User: The target is a TGS domain-containing protein: MRQSIFHFLDIIRTYSKVPGKKPEFNNPFALKKGTTVSEMARAVHKDFVEKFKYARVWRKDSLYQGQSVNRDFVLEDGDVVELHI
The starting design is a 75-residue minibinder: GSEEELSEEDKLFNKTMNKLYTGKYKERFFALDRALFIIEKEGGESEEAKKMKEAIYKRLMELWEEAEKEVENES

Co-folded model of the target and the binder:
Amino acid sequence: MRQSIFHFLDIIRTYSKVPGKKPEFNNPFALKKGTTVSEMARAVHKDFVEKFKYARVWRKDSLYQGQSVNRDFVLEDGDVVELHI
Amino acid sequence: GSEEELSEEDKLFNKTMNKLYTGKYKERFFALDRALFIIEKEGGESEEAKKMKEAIYKRLMELWEEAEKEVENES
């Protein structure tokens, strides 16, 4: 039980969003802490890592909701990510 | 594919996310989201856990809709 709680601390949950649609809060991606947008793009679809040009991110407490980010942007728990192909 | 532009729908979405992720709904939204994660890890595949997750997801979407309507009324 206690060990299961510690494993939660090393995992983040992020959500994908298709442009023009609501985030898929019922389909989270379970990723390692430190995962980048590029790495999440591969989890969404194998072709997206090379095809996406930028992403928009919505983040807890961010002053810049919907900011455009590059492939090296590090994700955090709860991030909503919109990939622009 | 057409160019991505800031539509009225995109503006509504950004304002709604701001209310949910930085504004008055933030603590409740993320408490519900964290509860889903915990139930998934702790509750296993029981029917009780499935019902709890469905109920919490419904409340998440109710918060979303409430925030969205508030933004629409402010426009």
How does it sit on the target?

Advisor: All structures and effects described here come from a structural model, so they are likely but unverified. The binder uses three helices. On helix 1, Phe13, Met17 and Tyr21 gather around the target's Trp58. On helix 2, Lys26 and Asp33 form salt bridges with the target's Asp61 and Arg13, while Phe37 rests against its Phe8. On helix 3, Tyr57, Met61 and Trp64 cover the target loop from Lys22 to Asn26.

User: What happens with Phe13→Ser and Tyr21→Met?

Advisor: Predicted affinity increases, and this mutant becomes the working design. Phe13 lay against the target's Lys17, Pro23 and Trp58, whereas the small serine hydrogen-bonds to Lys17 and the Gly20 backbone. Met21 keeps tyrosine's contact with the target's Trp58 and reaches Gln65, but gives up the hydrogen bond to Gly78. The pose shifts, perhaps because slimmer side chains let helix 1 settle differently, though this mutant cannot separate the edits.

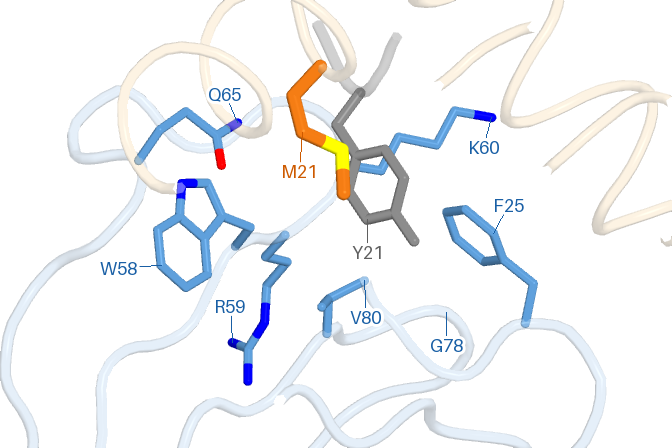
Tyr21→Met near the target's Trp58, Lys60 and Gln65, with the old side chain gray, the new one orange and target residues blue. Here and below, any dashes link polar atoms that lie close in one sampled model; some don't hold up in repeat predictions, and the text doesn't count them.

User: How about Asn14→Asp, Lys26→Arg and Phe37→Leu?

Advisor: This mutant is expected to be a weaker binder, so the working design stays. Asp14 trades packing on the target's Trp58 for a salt bridge with Arg56, but sits near the like-charged Glu82. Arg26 preserves the bridge to the target's Asp61, and Leu37 keeps its Arg13 but loses Phe8. Charge repulsion or lost packing could be responsible.

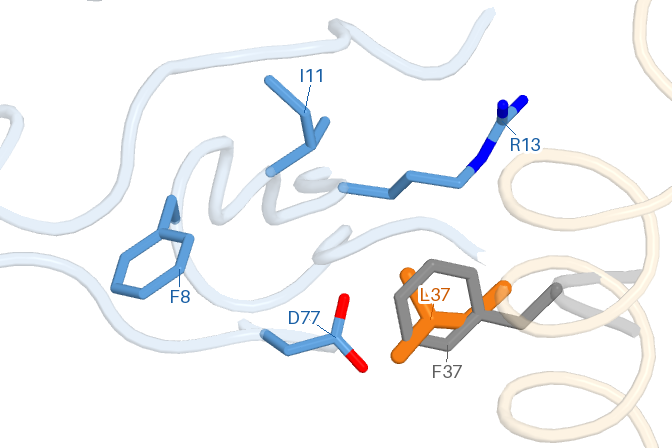
Phe37→Leu with the target's Phe8, Ile11 and Arg13.

User: And Phe37→Leu with Glu3→Asp?

Advisor: Predicted affinity decreases, and neither edit is kept. Binder position 3 lies in a loop and has no lasting target contact with either side chain. That points toward Leu37, which again loses the target's Phe8, although the edit is not isolated.

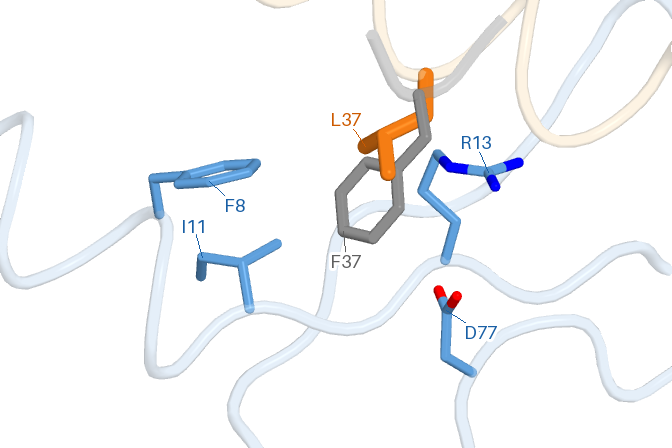
Phe37→Leu beside the target's Phe8 and Arg13.

User: What does Asp33→Leu do?

Advisor: It is expected to make a weaker binder and is dropped. On helix 2, Asp33 forms a salt bridge with the target's Arg13 and a hydrogen bond with Tyr15. Leucine can make neither, and only packs against Tyr15 and Phe25. The polar bonds appear to be worth more, even with the target's like-charged Asp77 near the aspartate.

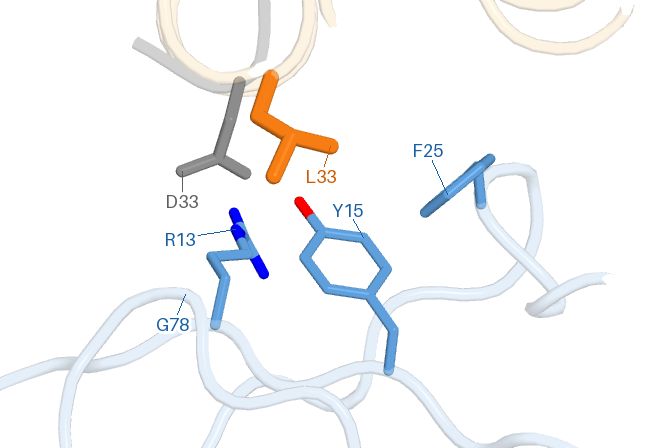
Asp33→Leu with the target's Arg13, Tyr15 and Phe25.

User: What about Met17→Ser, Phe30→Leu and Glu40→Met?

Advisor: Predicted affinity decreases sharply, so the working design is unchanged. Met17 spans the target's Lys17, Pro23, Trp58 and Val80, while serine reaches only Trp58. Leu30 still meets the target's Lys60, and Met40 packs against Arg13, which Glu40 only grazed. Emptying the space that Met17 filled is the likeliest cause, though the other edits may contribute.

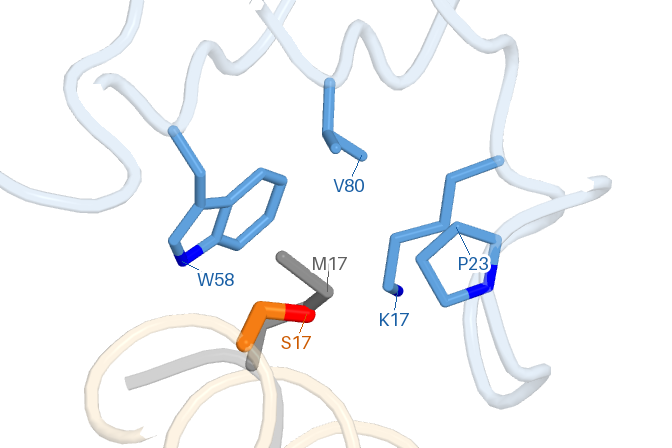
Met17→Ser among the target's Lys17, Pro23, Trp58 and Val80.

User: How does Phe30→Tyr fare?

Advisor: Predicted affinity is essentially unchanged, and Phe30 stays. Either ring on helix 2 lies against the target's Lys60, and the added hydroxyl finds no new partner.

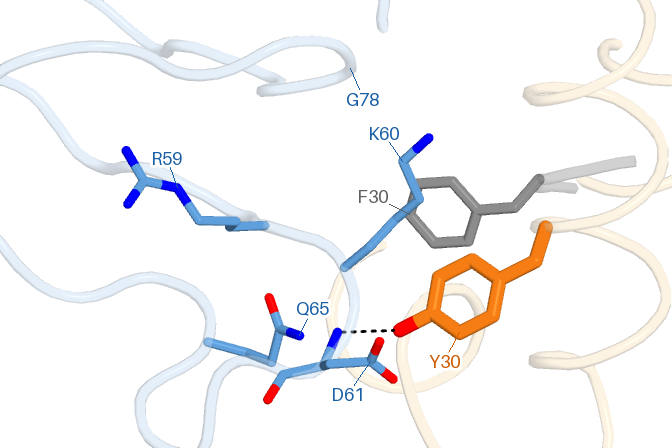
Phe30→Tyr beside the target's Lys60.

User: And Phe37→Gln?

Advisor: The mutant is expected to bind about as well as the working design, which keeps Phe37. Glutamine stays against the target's Arg13 and loses Phe8, just as leucine did. Losing Phe8 therefore cannot by itself explain the leucine mutants, and the contacts leave the difference unresolved.

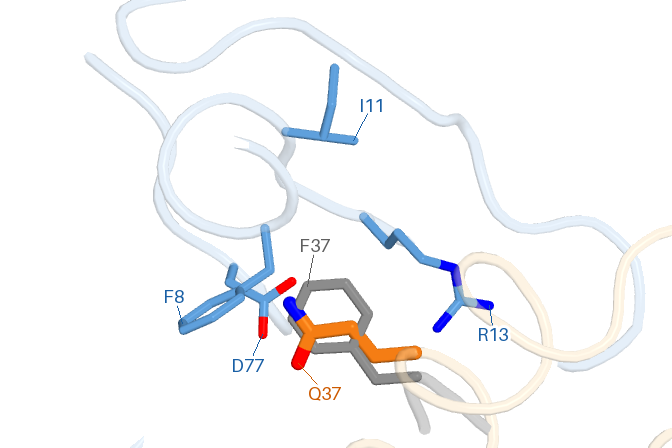
Phe37→Gln with the target's Phe8 and Arg13.

User: What follows from Asn18→Trp, Tyr57→Ile and Trp64→Arg?

Advisor: A much weaker binder is expected, and the edits are discarded. Asn18 hydrogen-bonded to the target's Trp58, Tyr57 covered its Phe25 and Asn26, and Trp64 lay across Lys22, Pro23 and Phe25. The mutant cannot be placed reliably, so its new contacts are unknown. Removing aromatic cover and putting a positive charge near the target's Lys22 could both hurt, as could the bulk of Trp18.

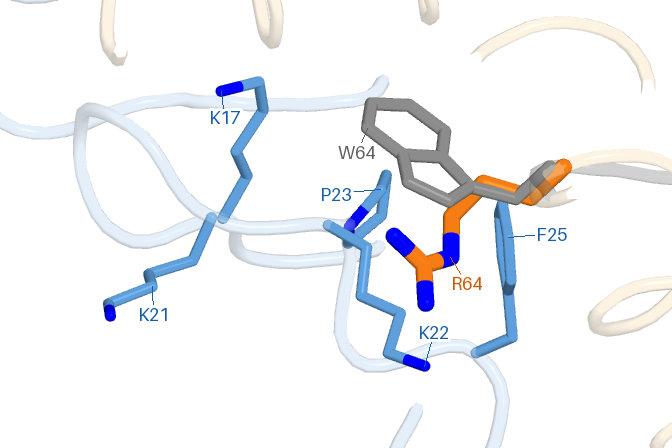
Trp64→Arg near the target's Lys22, Pro23 and Phe25, with the mutant laid onto the earlier design's pose.

User: What about Met61→Glu?

Advisor: Predicted affinity increases, and Glu61 joins the working design. Methionine on helix 3 simply packed against the target's Lys22. Glutamate keeps that packing and adds a salt bridge, which probably explains the gain. Elsewhere, the binder's Met21 picks up a backbone hydrogen bond with the target's Asp61.

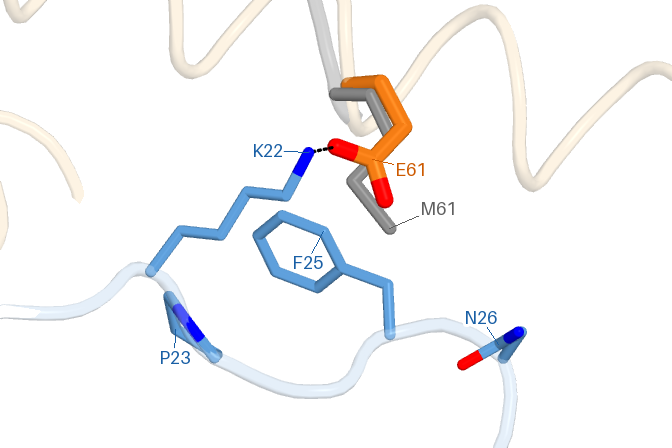
Met61→Glu beside the target's Lys22.

User: How do Asp10→Glu, Lys41→Val and Leu60→Ile turn out?

Advisor: This mutant is expected to be a stronger binder, and all three edits carry forward. Asp10 hydrogen-bonded to the target's Gly20 backbone, whereas the longer Glu10 lies against Pro19 and Gly20. Val41 largely withdraws from the target's Phe8, and Ile60 keeps leucine's contact with Phe25, which the binder's Leu20 now also touches. A snugger fit on these loop residues may help, but no single edit can take the credit.

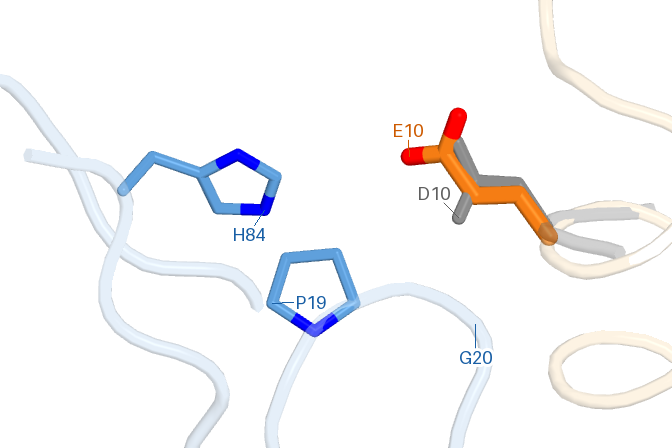
Asp10→Glu near the target's Pro19 and Gly20.

User: And Glu9→Val, Asp33→Ser and Tyr57→Phe?

Advisor: There is a large decrease in predicted affinity, and none is adopted. Val9 makes fuller contact with the target's Gly20, and Phe57 retains its Phe25 and Asn26. Ser33 still hydrogen-bonds to the target's Arg13 and Tyr15, but has no charge for a salt bridge. The bridge that the binder's Glu40 makes to Arg13 in the working design also disappears. Leaving that arginine without acidic partners is a plausible cause.

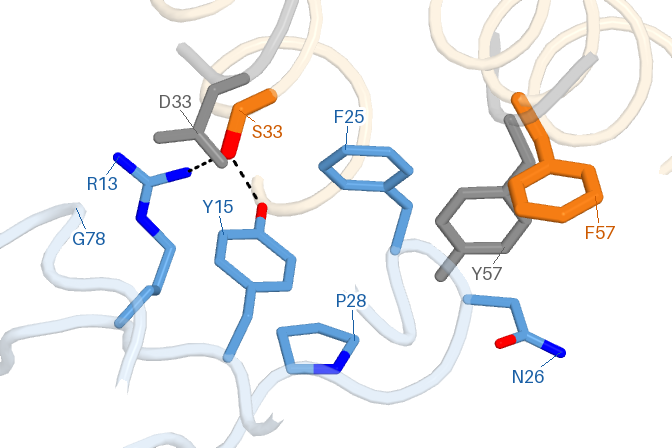
Asp33→Ser and Tyr57→Phe with the target's Arg13, Tyr15, Phe25 and Asn26.

User: What does Asp33→Met do alone?

Advisor: A weaker binder is expected, so Asp33 stays. Methionine touches the target's Tyr15 but loses the hydrogen bond to it and the bonds to Arg13. The leucine, serine and methionine mutants all lack this salt bridge, which suggests that the negative charge matters.

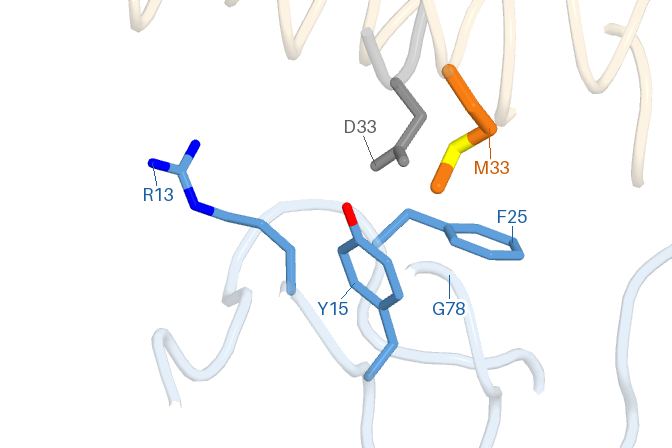
Asp33→Met with the target's Arg13 and Tyr15.

User: How about Thr22→Ser, Phe37→Leu and Glu40→Ile?

Advisor: Predicted affinity decreases, leaving the working design as it is. Ser22 replaces packing against the target's Asp61 and Gln65 with a hydrogen bond to Gln65. Leu37 holds both Phe8 and Arg13 on the target this time, but Ile40 forfeits the salt bridge to Arg13. That fits the arginine's apparent preference for acids, without ruling out the other edits.

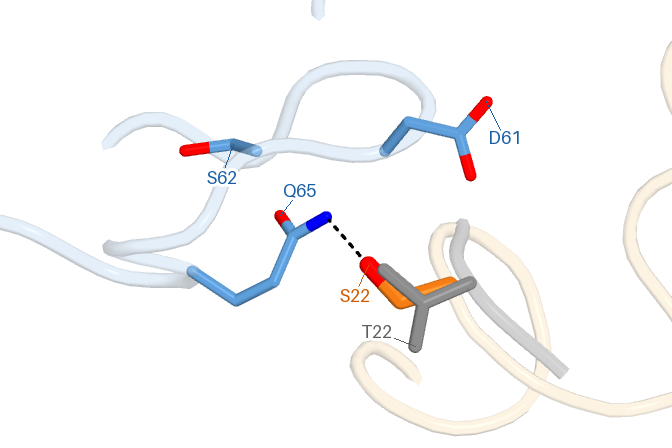
Thr22→Ser near the target's Asp61, Ser62 and Gln65.

User: What happens with Phe30→Tyr and Tyr57→Gly?

Advisor: The pair is expected to give a weaker binder and is not kept. Tyr30 still rests on the target's Lys60 and made little difference alone, so Gly57 is the likelier cause. It abandons the target's Phe25 and only brushes Asn26, and glycine also tends to destabilize helices.

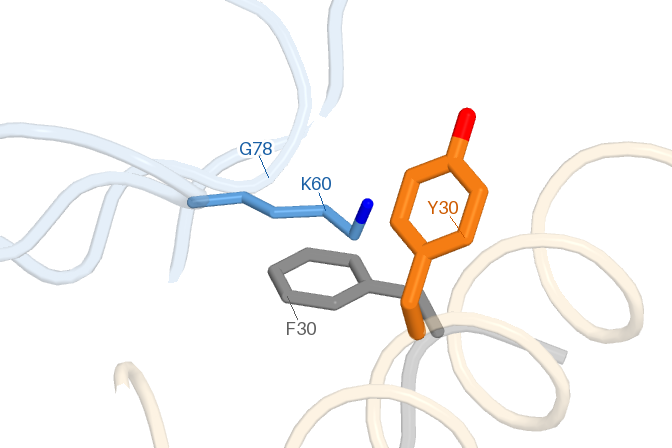
Phe30→Tyr with the target's Lys60 and Gly78.

User: And Tyr57→Ala with Glu61→Asp?

Advisor: Predicted affinity decreases, so both are set aside. Alanine suits a helix and touches the target's Asn26, but cannot reach Phe25. The shorter aspartate keeps the salt bridge to the target's Lys22 without packing against it. Either loss of contact could account for the result.

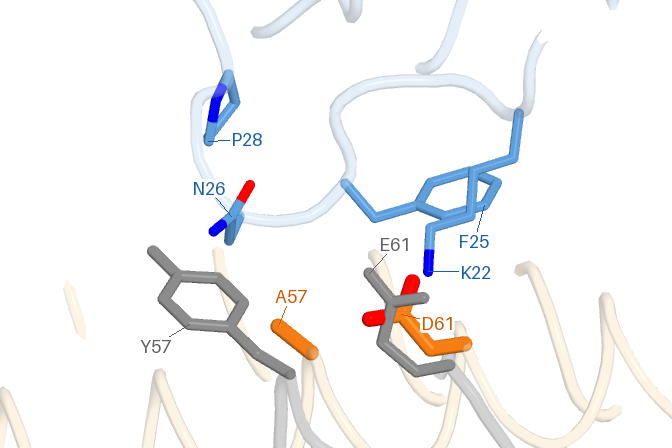
Tyr57→Ala and Glu61→Asp with the target's Lys22, Phe25 and Asn26.

User: What about Ser13→Phe?

Advisor: This mutant is expected to be a far weaker binder, and Ser13 stays. The restored ring leaves serine's contact with the target's Gly20 and regains Lys17, Pro23 and Trp58. However, the binder's Glu10 loses the target's Pro19 and Gly20, and its Asn14 loses Trp58. The bulky ring seems to prop helix 1 away, which suggests that serine contributed to the first mutant's gain.

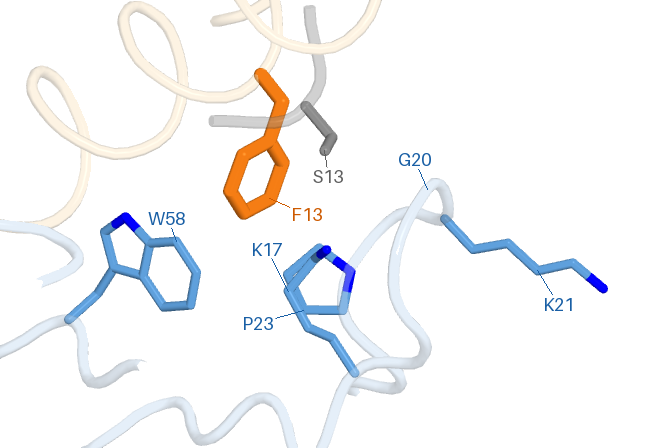
Ser13→Phe among the target's Lys17, Gly20, Pro23 and Trp58.

User: And Glu3→Ile?

Advisor: Predicted affinity barely changes, and Glu3 is retained. Neither side chain on this binder loop makes a lasting contact with the target.

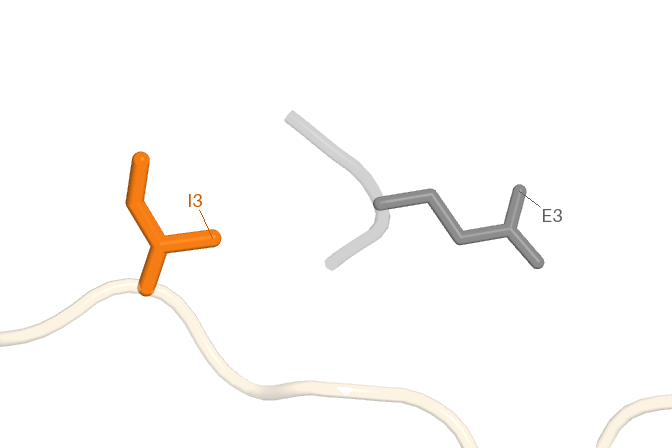
Glu3→Ile, with the old binder laid onto the new pose and no target residue close enough to draw.

User: Which design comes out best?

Advisor: The working design, carrying Asp10→Glu, Phe13→Ser, Tyr21→Met, Lys41→Val, Leu60→Ile and Met61→Glu. It is expected to be a much stronger binder than the start, with a confidently predicted interface.

Its sequence is: GSEEELSEEEKLSNKTMNKLMTGKYKERFFALDRALFIIEVEGGESEEAKKMKEAIYKRIEELWEEAEKEVENES

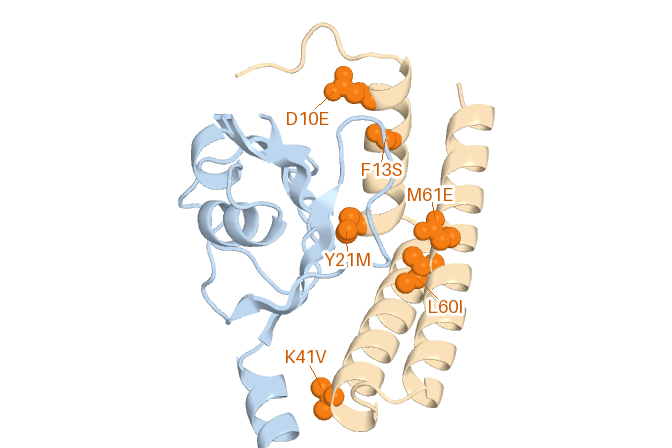
The whole final complex, with the target pale blue, the binder pale orange and side chains that differ from the start as orange spheres.

User: What does this target want from a binder?

Advisor: The predictions favor acidic side chains facing the target's positive charges: Asp33, supported by Glu40, at its Arg13, and Glu61 at its Lys22. On helix 1 they favor a small residue at position 13, letting the binder lie close to the target's Pro19 and Gly20, with methionines at 17 and 21 around Trp58. On helix 3, aromatic Tyr57 and Trp64 appear to suit the target's Phe25. The evidence is firmest for binder positions 13, 33 and 61, where single edits changed the outcome.

Binder position 3 looks tolerant, 30 accepts tyrosine, and 37 accepts glutamine, although every mutant with leucine there fares worse. Above all, the predictions argue against a bulky ring at 13 and an uncharged residue at 33, and more tentatively against shrinking the side chains at 17 and 57.